# Residue changes in a minibinder against an Hpt domain-containing protein from *Sulfuricurvum*

The target is an Hpt domain-containing protein from *Sulfuricurvum* sp., possibly shown here as one domain of a longer chain. Target sequence: MMDNTLYIEGIDIKSALGRVAGNEKLLRKLLGRFVETQTDAITRIKTAIALNDLETAIRESHTIKGLAGNFGANTLFHNAETLEFLLREPMRDHLDEVLLTLEIEFKQIMKKITVSLAITEVSPQTNLQ

The binder is a 63-residue helical minibinder. Starting sequence: MEPLTPEEQRELARAVGAFGLVLPGSPEERAELMRDPSGRADLEMLEQLIADYREVAREERRQ

Predicted complex (target, then binder):
Amino acid sequence: MMDNTLYIEGIDIKSALGRVAGNEKLLRKLLGRFVETQTDAITRIKTAIALNDLETAIRESHTIKGLAGNFGANTLFHNAETLEFLLREPMRDHLDEVLLTLEIEFKQIMKKITVSLAITEVSPQTNLQ
Amino acid sequence: MEPLTPEEQRELARAVGAFGLVLPGSPEERAELMRDPSGRADLEMLEQLIADYREVAREERRQ
Repeated sequence: MMDNTLYIEGIDIKSALGRVAGNEKLLRKLLGRFVETQTDAITRIKTAIALNDLETAIRESHTIKGLAGNFGANTLFHNAETLEFLLREPMRDHLDEVLLTLEIEFKQIMKKITVSLAITEVSPQTNLQ
Repeated sequence: MEPLTPEEQRELARAVGAFGLVLPGSPEERAELMRDPSGRADLEMLEQLIADYREVAREERRQ
């Protein structure tokens, strides 16, 4: 049974709704924007690191951390926080492990957001346009 | 671009604060944030939040 209640495994939706004062339309908009703008974020981070463009890598990692915190994606938040911290350190021990862990969680969260938005927005509203 | 009502302005301000974002109060404060990649990311997130909120508010008024 499907209803329009927003649910995403791995995301604390209740906490996220609290941050927007219960404005579910805003939360859905922000989640949609995340999917639109961040699909290639991990690739951009890897490219920036390979080019020694740490400024870009830090900026992109910080964006993922901030958005994850806003949505209650707590594992993603901590993975991105760890990467951002490492990128600011002169010795980047375990960088490959941290990148892989972040990439795996990011892809899972991105897929879950995309599926949830399609199920809860597309069925009742797309056909009214 | 339609201005937000006072109630909408308060709702947006609460979301900005809950997300841990800071609206710079001057061009100098904005420039200070821009010196660091994390500050640049925060400003972009703030600007996107404001734009998304305005769009949602416009849509709700049409109902």

## The site and the starting pose

Hpt domains take part in bacterial signalling by relaying phosphoryl groups through a conserved histidine. The site is mostly helical and chemically mixed. K25, K29 and R33 form a basic stretch alongside the greasy L26 and L30; V20, L67, N70 and F71 offer further surface for packing; and H62 lies among the charged residues E55, R59, E84 and R88.

In the starting pose, the binder's helix 1 placed F19 on R19, V20, L30 and N70 of the target, while E11 hydrogen-bonded to N23. Helix 3 supplied most of the remaining contacts, from P37 near E55 and R59 to E60 near K25. D36, in the loop before it, formed a salt bridge with R88.

The structures are models, and every effect on binding described below is likewise a computed judgement, drawn from how a structure prediction model rated the interface; nothing was measured. Each round altered the parent sequence, meaning the best design up to that point.

## The basic stretch and the R19 edge

The first round made the change D52L, in helix 3 of the binder. D52L appeared to impair predicted binding to the target, and by a wide margin, so the parent sequence was kept. D52 had packed on K29 and L30 and formed a salt bridge with R33. L52 still packed on all three, but without the salt bridge. A neutral side chain probably suits this basic surface poorly, even though the neighbouring E59 gained salt bridges with K25 and K29.

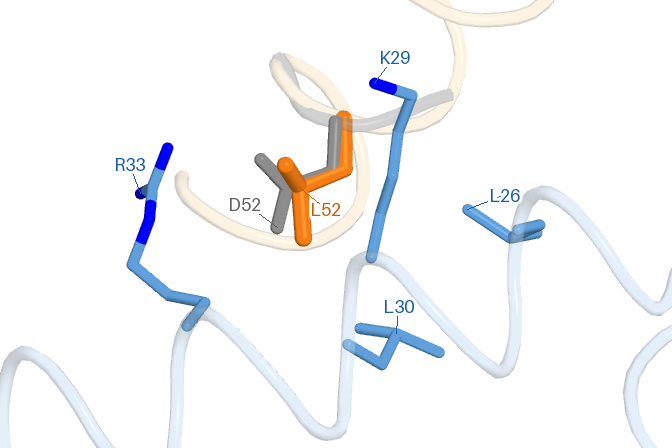
Close-up of D52L, with the old side chain gray, the new one orange and target residues L26, K29, L30 and R33 blue. Throughout, dashed lines are the polar contacts of just the one model drawn; the text counts only contacts that most of the models share.

The next round modeled A18N/E55F, one change in helix 1 and one in helix 3, and the pair appeared to leave predicted binding unaffected. The parent sequence stood. N18 kept the packing of A18 on R19 and added a side-chain hydrogen bond to that residue's backbone. F55 still packed on K29 but lost the salt bridge E55 had made. A gain and a loss may have offset each other, though the pair cannot show this.

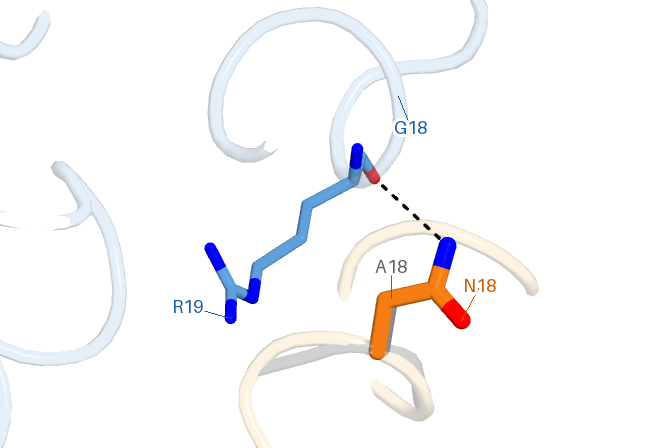
Close-up of A18N, with target residues G18 and R19.

P37N/E60V altered the two ends of the helix 3 contact surface. The interface after P37N/E60V was plausibly much less stable than before, and the pair was not adopted. P37 had packed on E55, I58 and R59, and E60 on K25. The variant could not be placed reliably, so its new contacts are unknown. Loss of the nonpolar packing at P37 is a possible cause, but the two changes were never separated.

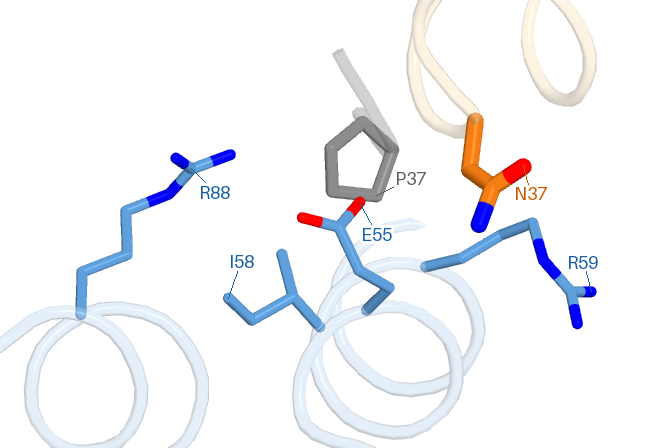
Close-up of P37N, laid onto the earlier design's pose, with target residues E55, I58, R59 and R88.

A15W/L49F enlarged one side chain in helix 1 and another in helix 3. Predicted binding was down against the parent sequence, which was retained. A15 had made only marginal contact with R19, whereas W15 packed on V20, L30, N70 and F71. F49 kept L30 and added L26. Meanwhile A18 and F19 both lost their packing on R19. The added bulk may have displaced contacts that were already working, and the fault cannot be assigned to either change.

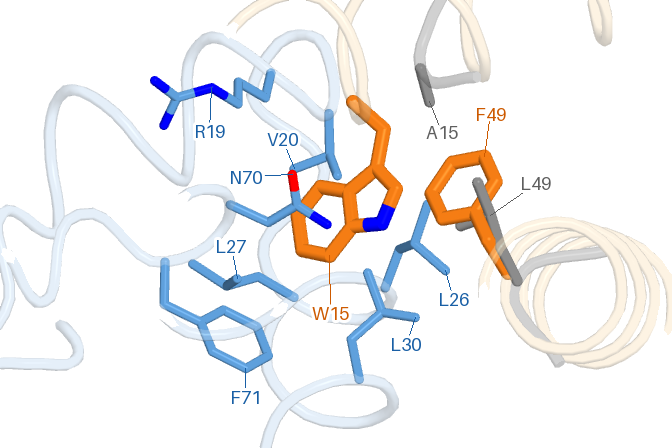
Close-up of A15W and L49F, with target residues R19, V20, L26, L27, L30, N70 and F71.

## The surface around H62

E11D/D42Y shortened an acidic side chain in helix 1 and replaced another in helix 3 with an aromatic one. Predicted affinity went down steeply, and the parent sequence remained. E11 had hydrogen-bonded to N23 and D42 to H62. No dependable placement emerged for either new residue, so what replaced those bonds is unclear. Losing the polar partner of H62 is a plausible reason, though this pair alone could not establish it.

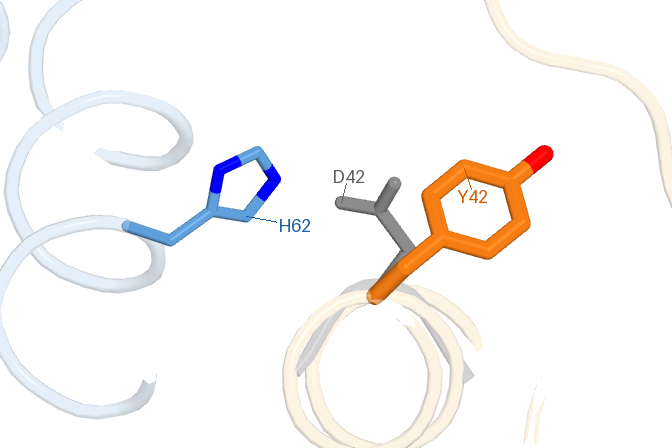
Close-up of D42Y, laid onto the earlier design's pose, with target residue H62.

S38L/A41E changed two helix 3 residues facing the same region. With S38L/A41E, the binder likely ranked far below the parent sequence, which was kept. S38 had hydrogen-bonded to H62, E84 and R88; L38 retained only packing on H62. E41 packed on R59 and T63 and gained a hydrogen bond to T63, but the packing of A41 on H62 was gone, as was D36's salt bridge with R88. A nonpolar leucine cannot replace the side-chain hydrogen bonding of serine, which may explain part of the result.

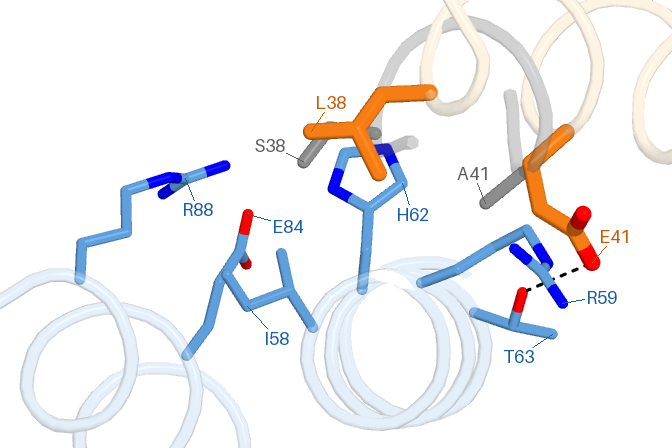
Close-up of S38L and A41E, with target residues I58, R59, H62, T63, E84 and R88.

D52E returned to the basic stretch, this time keeping the negative charge on a longer side chain. D52E appeared to impair predicted binding, less severely than D52L had, and was not carried forward. E52 held the salt bridge with R33 and the packing on L30, but lost K29. Charge alone seems insufficient here; the shorter acid probably fits better.

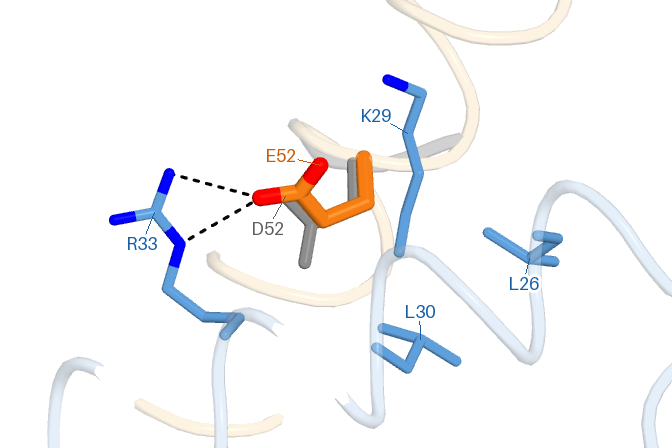
Close-up of D52E, with target residues L26, K29, L30 and R33.

D42A then tested position 42 alone. The modeled change appeared to impair predicted binding severely, leaving the parent sequence in place. D42 had hydrogen-bonded to H62, which alanine's side chain cannot do. The variant had no trustworthy placement, so its own contacts cannot be described. Still, the result supports the inference that a polar partner for H62 matters.

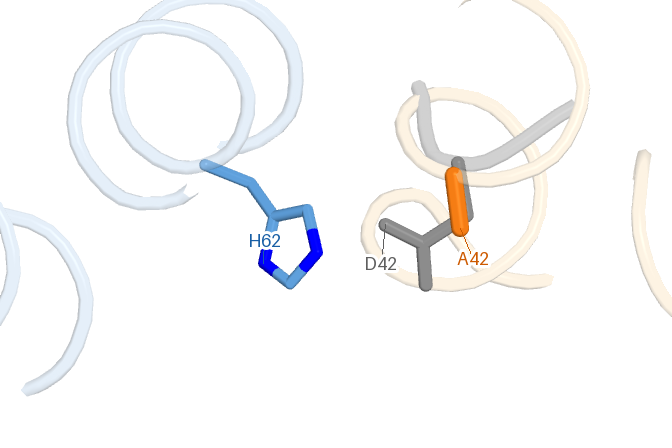
Close-up of D42A, laid onto the earlier design's pose, with target residue H62.

## L26, R59 and the helix 1 edge

Y53F removed a hydroxyl from helix 3. The interface after Y53F was plausibly as stable as before, and the parent sequence was retained. Both Y53 and F53 packed on L26 of the target. The aromatic ring probably supplies what this contact needs, with the hydroxyl adding little.

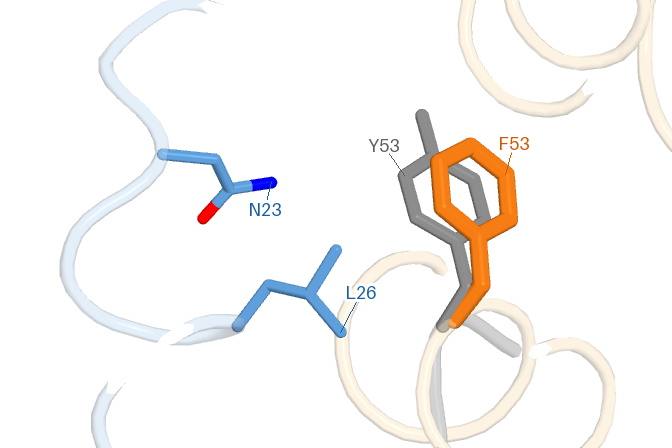
Close-up of Y53F, with target residues N23 and L26.

A41L/Y53V enlarged one helix 3 residue and replaced the aromatic ring at another. Predicted binding fell far below that of the parent sequence, which stayed in place. A41 had packed on R59 and H62, and Y53 on L26. The altered binder could not be positioned with confidence, so its new contacts are unknown. Crowding at position 41 and loss of the ring at 53 are both possible causes, and the pair does not distinguish them.

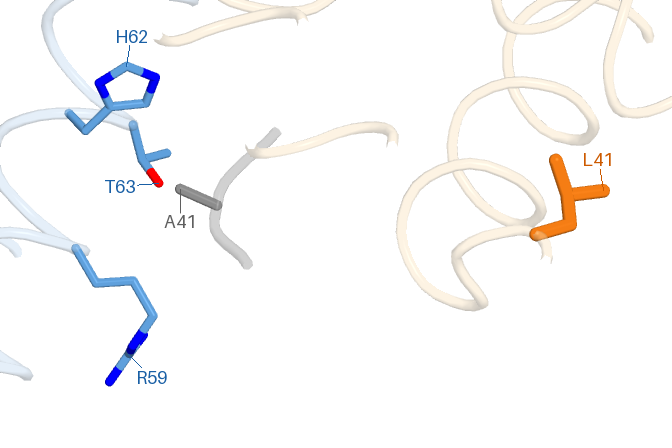
Close-up of A41L, laid onto the earlier design's pose, with target residues R59, H62 and T63.

A15G stripped the side chain from position 15 in helix 1. Predicted affinity dropped sharply, and the change was set aside. Both A15 and G15 made only slight contact with R19, so the direct contact does not explain the result. Nearby, however, F19 lost its packing on V20 and L30. Glycine's flexibility may have loosened the helix that presents F19.

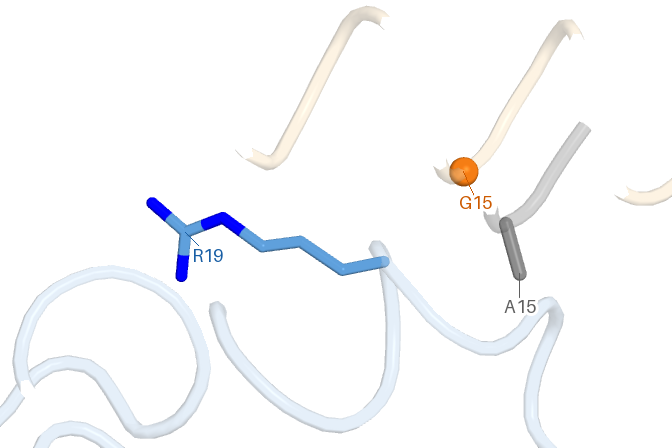
Close-up of A15G, with target residue R19.

R30Y lay in helix 2 of the binder, away from the target. With R30Y, the binder likely ranked alongside the parent sequence, which was kept. Neither R30 nor Y30 made a lasting contact with the target, in keeping with the neutral prediction.

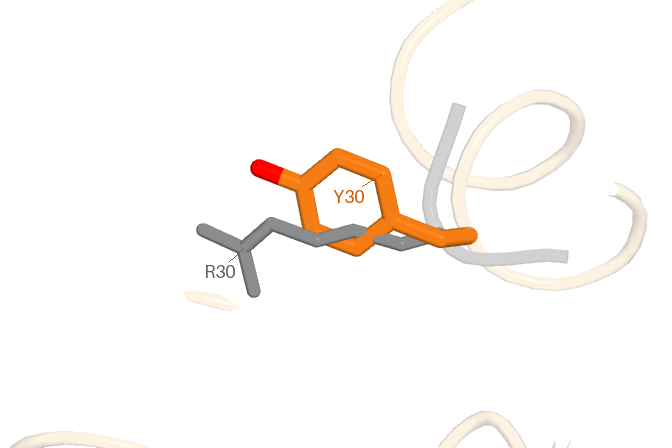
Close-up of R30Y, with no target residue close enough to be drawn.

F19Y added a hydroxyl to the main aromatic residue of helix 1. F19Y appeared to impair predicted binding, so phenylalanine remained. F19 had packed on R19, V20, L30 and N70. Y19 gained a hydrogen bond to N70 but kept packing only on that residue. One added polar contact probably did not repay the lost nonpolar packing.

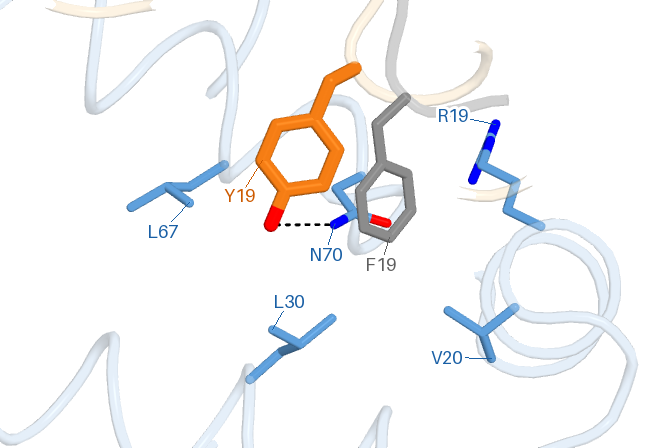
Close-up of F19Y, with target residues R19, V20, L30, L67 and N70.

## V20 and the patch around N70 and F71

A15I placed a branched, nonpolar side chain at position 15. This modeled change appeared to enhance predicted binding, and A15I was carried forward into a new parent sequence. Where A15 had made only slight contact with R19, I15 packed on V20. E11 exchanged its hydrogen bond to N23 for packing on A21. A medium-sized nonpolar residue seems to suit V20, and the bond to N23 appears dispensable in this setting.

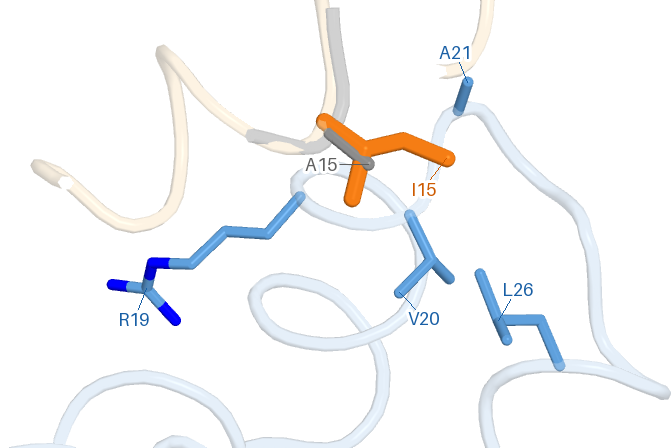
Close-up of A15I, with target residues R19, V20, A21 and L26.

M45T replaced a long nonpolar side chain in helix 3 with a short, partly polar one. The interface after M45T was plausibly as stable as before, and the parent sequence with I15 was kept. M45 had packed on T63 and L67, while T45 made only faint contact with them. The lost packing would suggest a penalty, so the contacts do not explain why none was predicted.

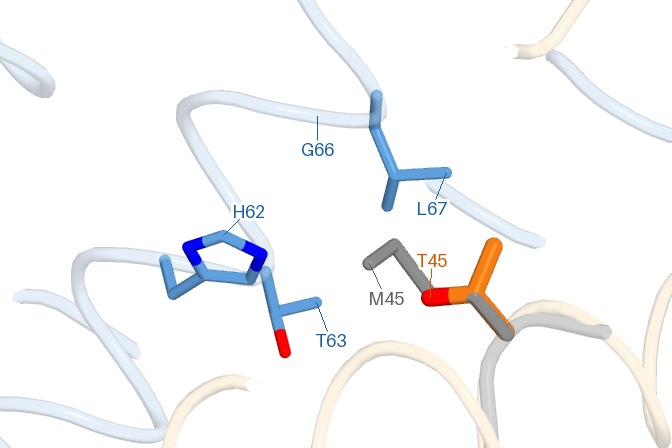
Close-up of M45T, with target residues H62, T63, G66 and L67.

F19W/E60L changed the main aromatic residue of helix 1 and an acidic residue near the end of helix 3. Predicted binding was up against the parent sequence, and both changes were carried forward. W19 kept R19, L30 and N70, gave up V20, and reached L67 and F71; its side chain also hydrogen-bonded to the backbone of R19. L60 packed on K25, as E60 had. Tryptophan's larger aromatic surface is a likely contributor, but the two changes were not tested apart.

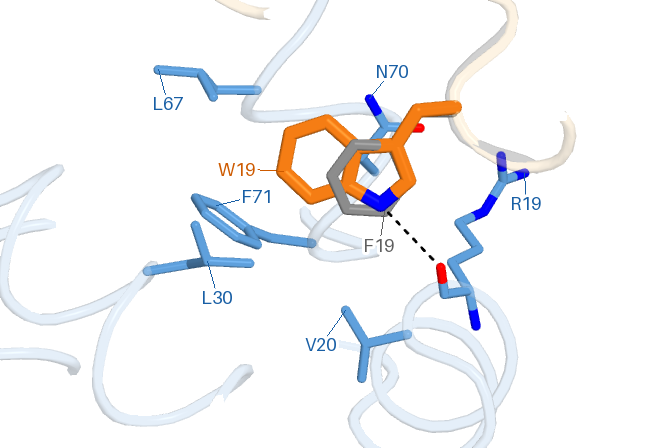
Close-up of F19W, with target residues R19, V20, L30, L67, N70 and F71.

A51E put a charge on helix 3 at a position facing away from the target. Predicted affinity stayed the same, and the parent sequence was kept. Neither A51 nor E51 made a lasting contact with the target, which fits the absence of a predicted effect.

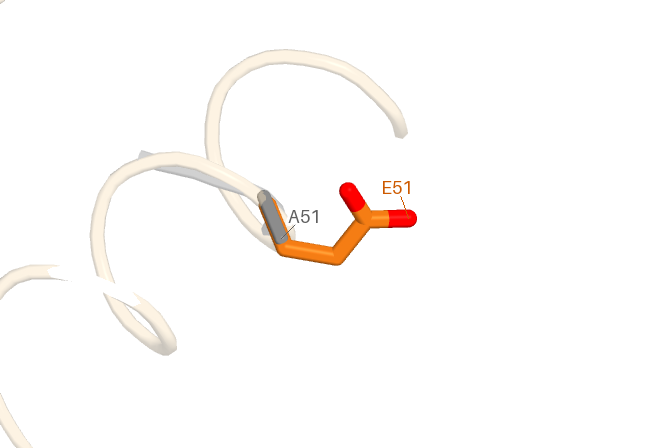
Close-up of A51E, with no target residue close enough to be drawn.

The best design overall therefore carries A15I, F19W and E60L, and it is predicted to bind far better than the starting design. Final sequence: MEPLTPEEQRELARIVGAWGLVLPGSPEERAELMRDPSGRADLEMLEQLIADYREVARELRRQ

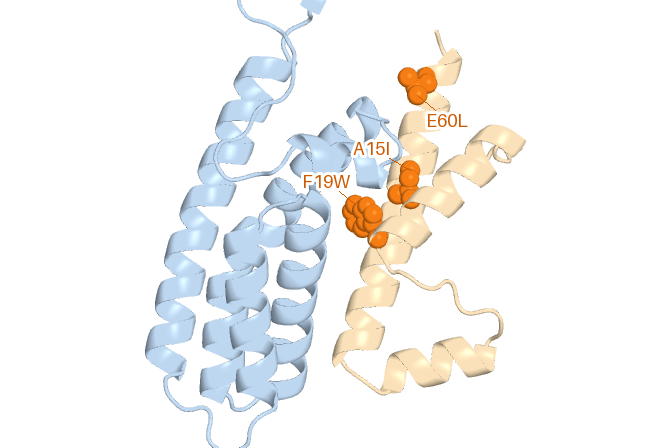
The whole final complex, with the target pale blue, the binder pale orange and the side chains that differ from the start shown as orange spheres.

## What this target wants from a binder

The predictions favor a helix 1 that presents nonpolar surface to V20, L30, L67 and F71. At position 15, isoleucine was favored over alanine, and glycine was strongly disfavored; tryptophan fared worse, though only alongside L49F. Position 19 wants a large aromatic side chain. Tyrosine was disfavored, while tryptophan was favored in company with E60L, so its separate share remains open.

On helix 3, the predictions favor aspartate at 52, where it meets both K29 and R33; leucine lost the charge, and glutamate kept it but still fell short. They also favor aspartate at 42 as a partner for H62. An aromatic ring at 53 suits L26, with or without its hydroxyl. Serine at 38, small alanine at 41 and proline at 37 are best left alone, though the evidence for each comes from paired changes.

Position 45 tolerated threonine, and positions 30 and 51, away from the target, tolerated substitution without predicted gain. The main things to avoid are removing the acids that face R33 and H62, and trading nonpolar packing around position 19 for a single polar contact. Whether these preferences hold for real binding remains unknown.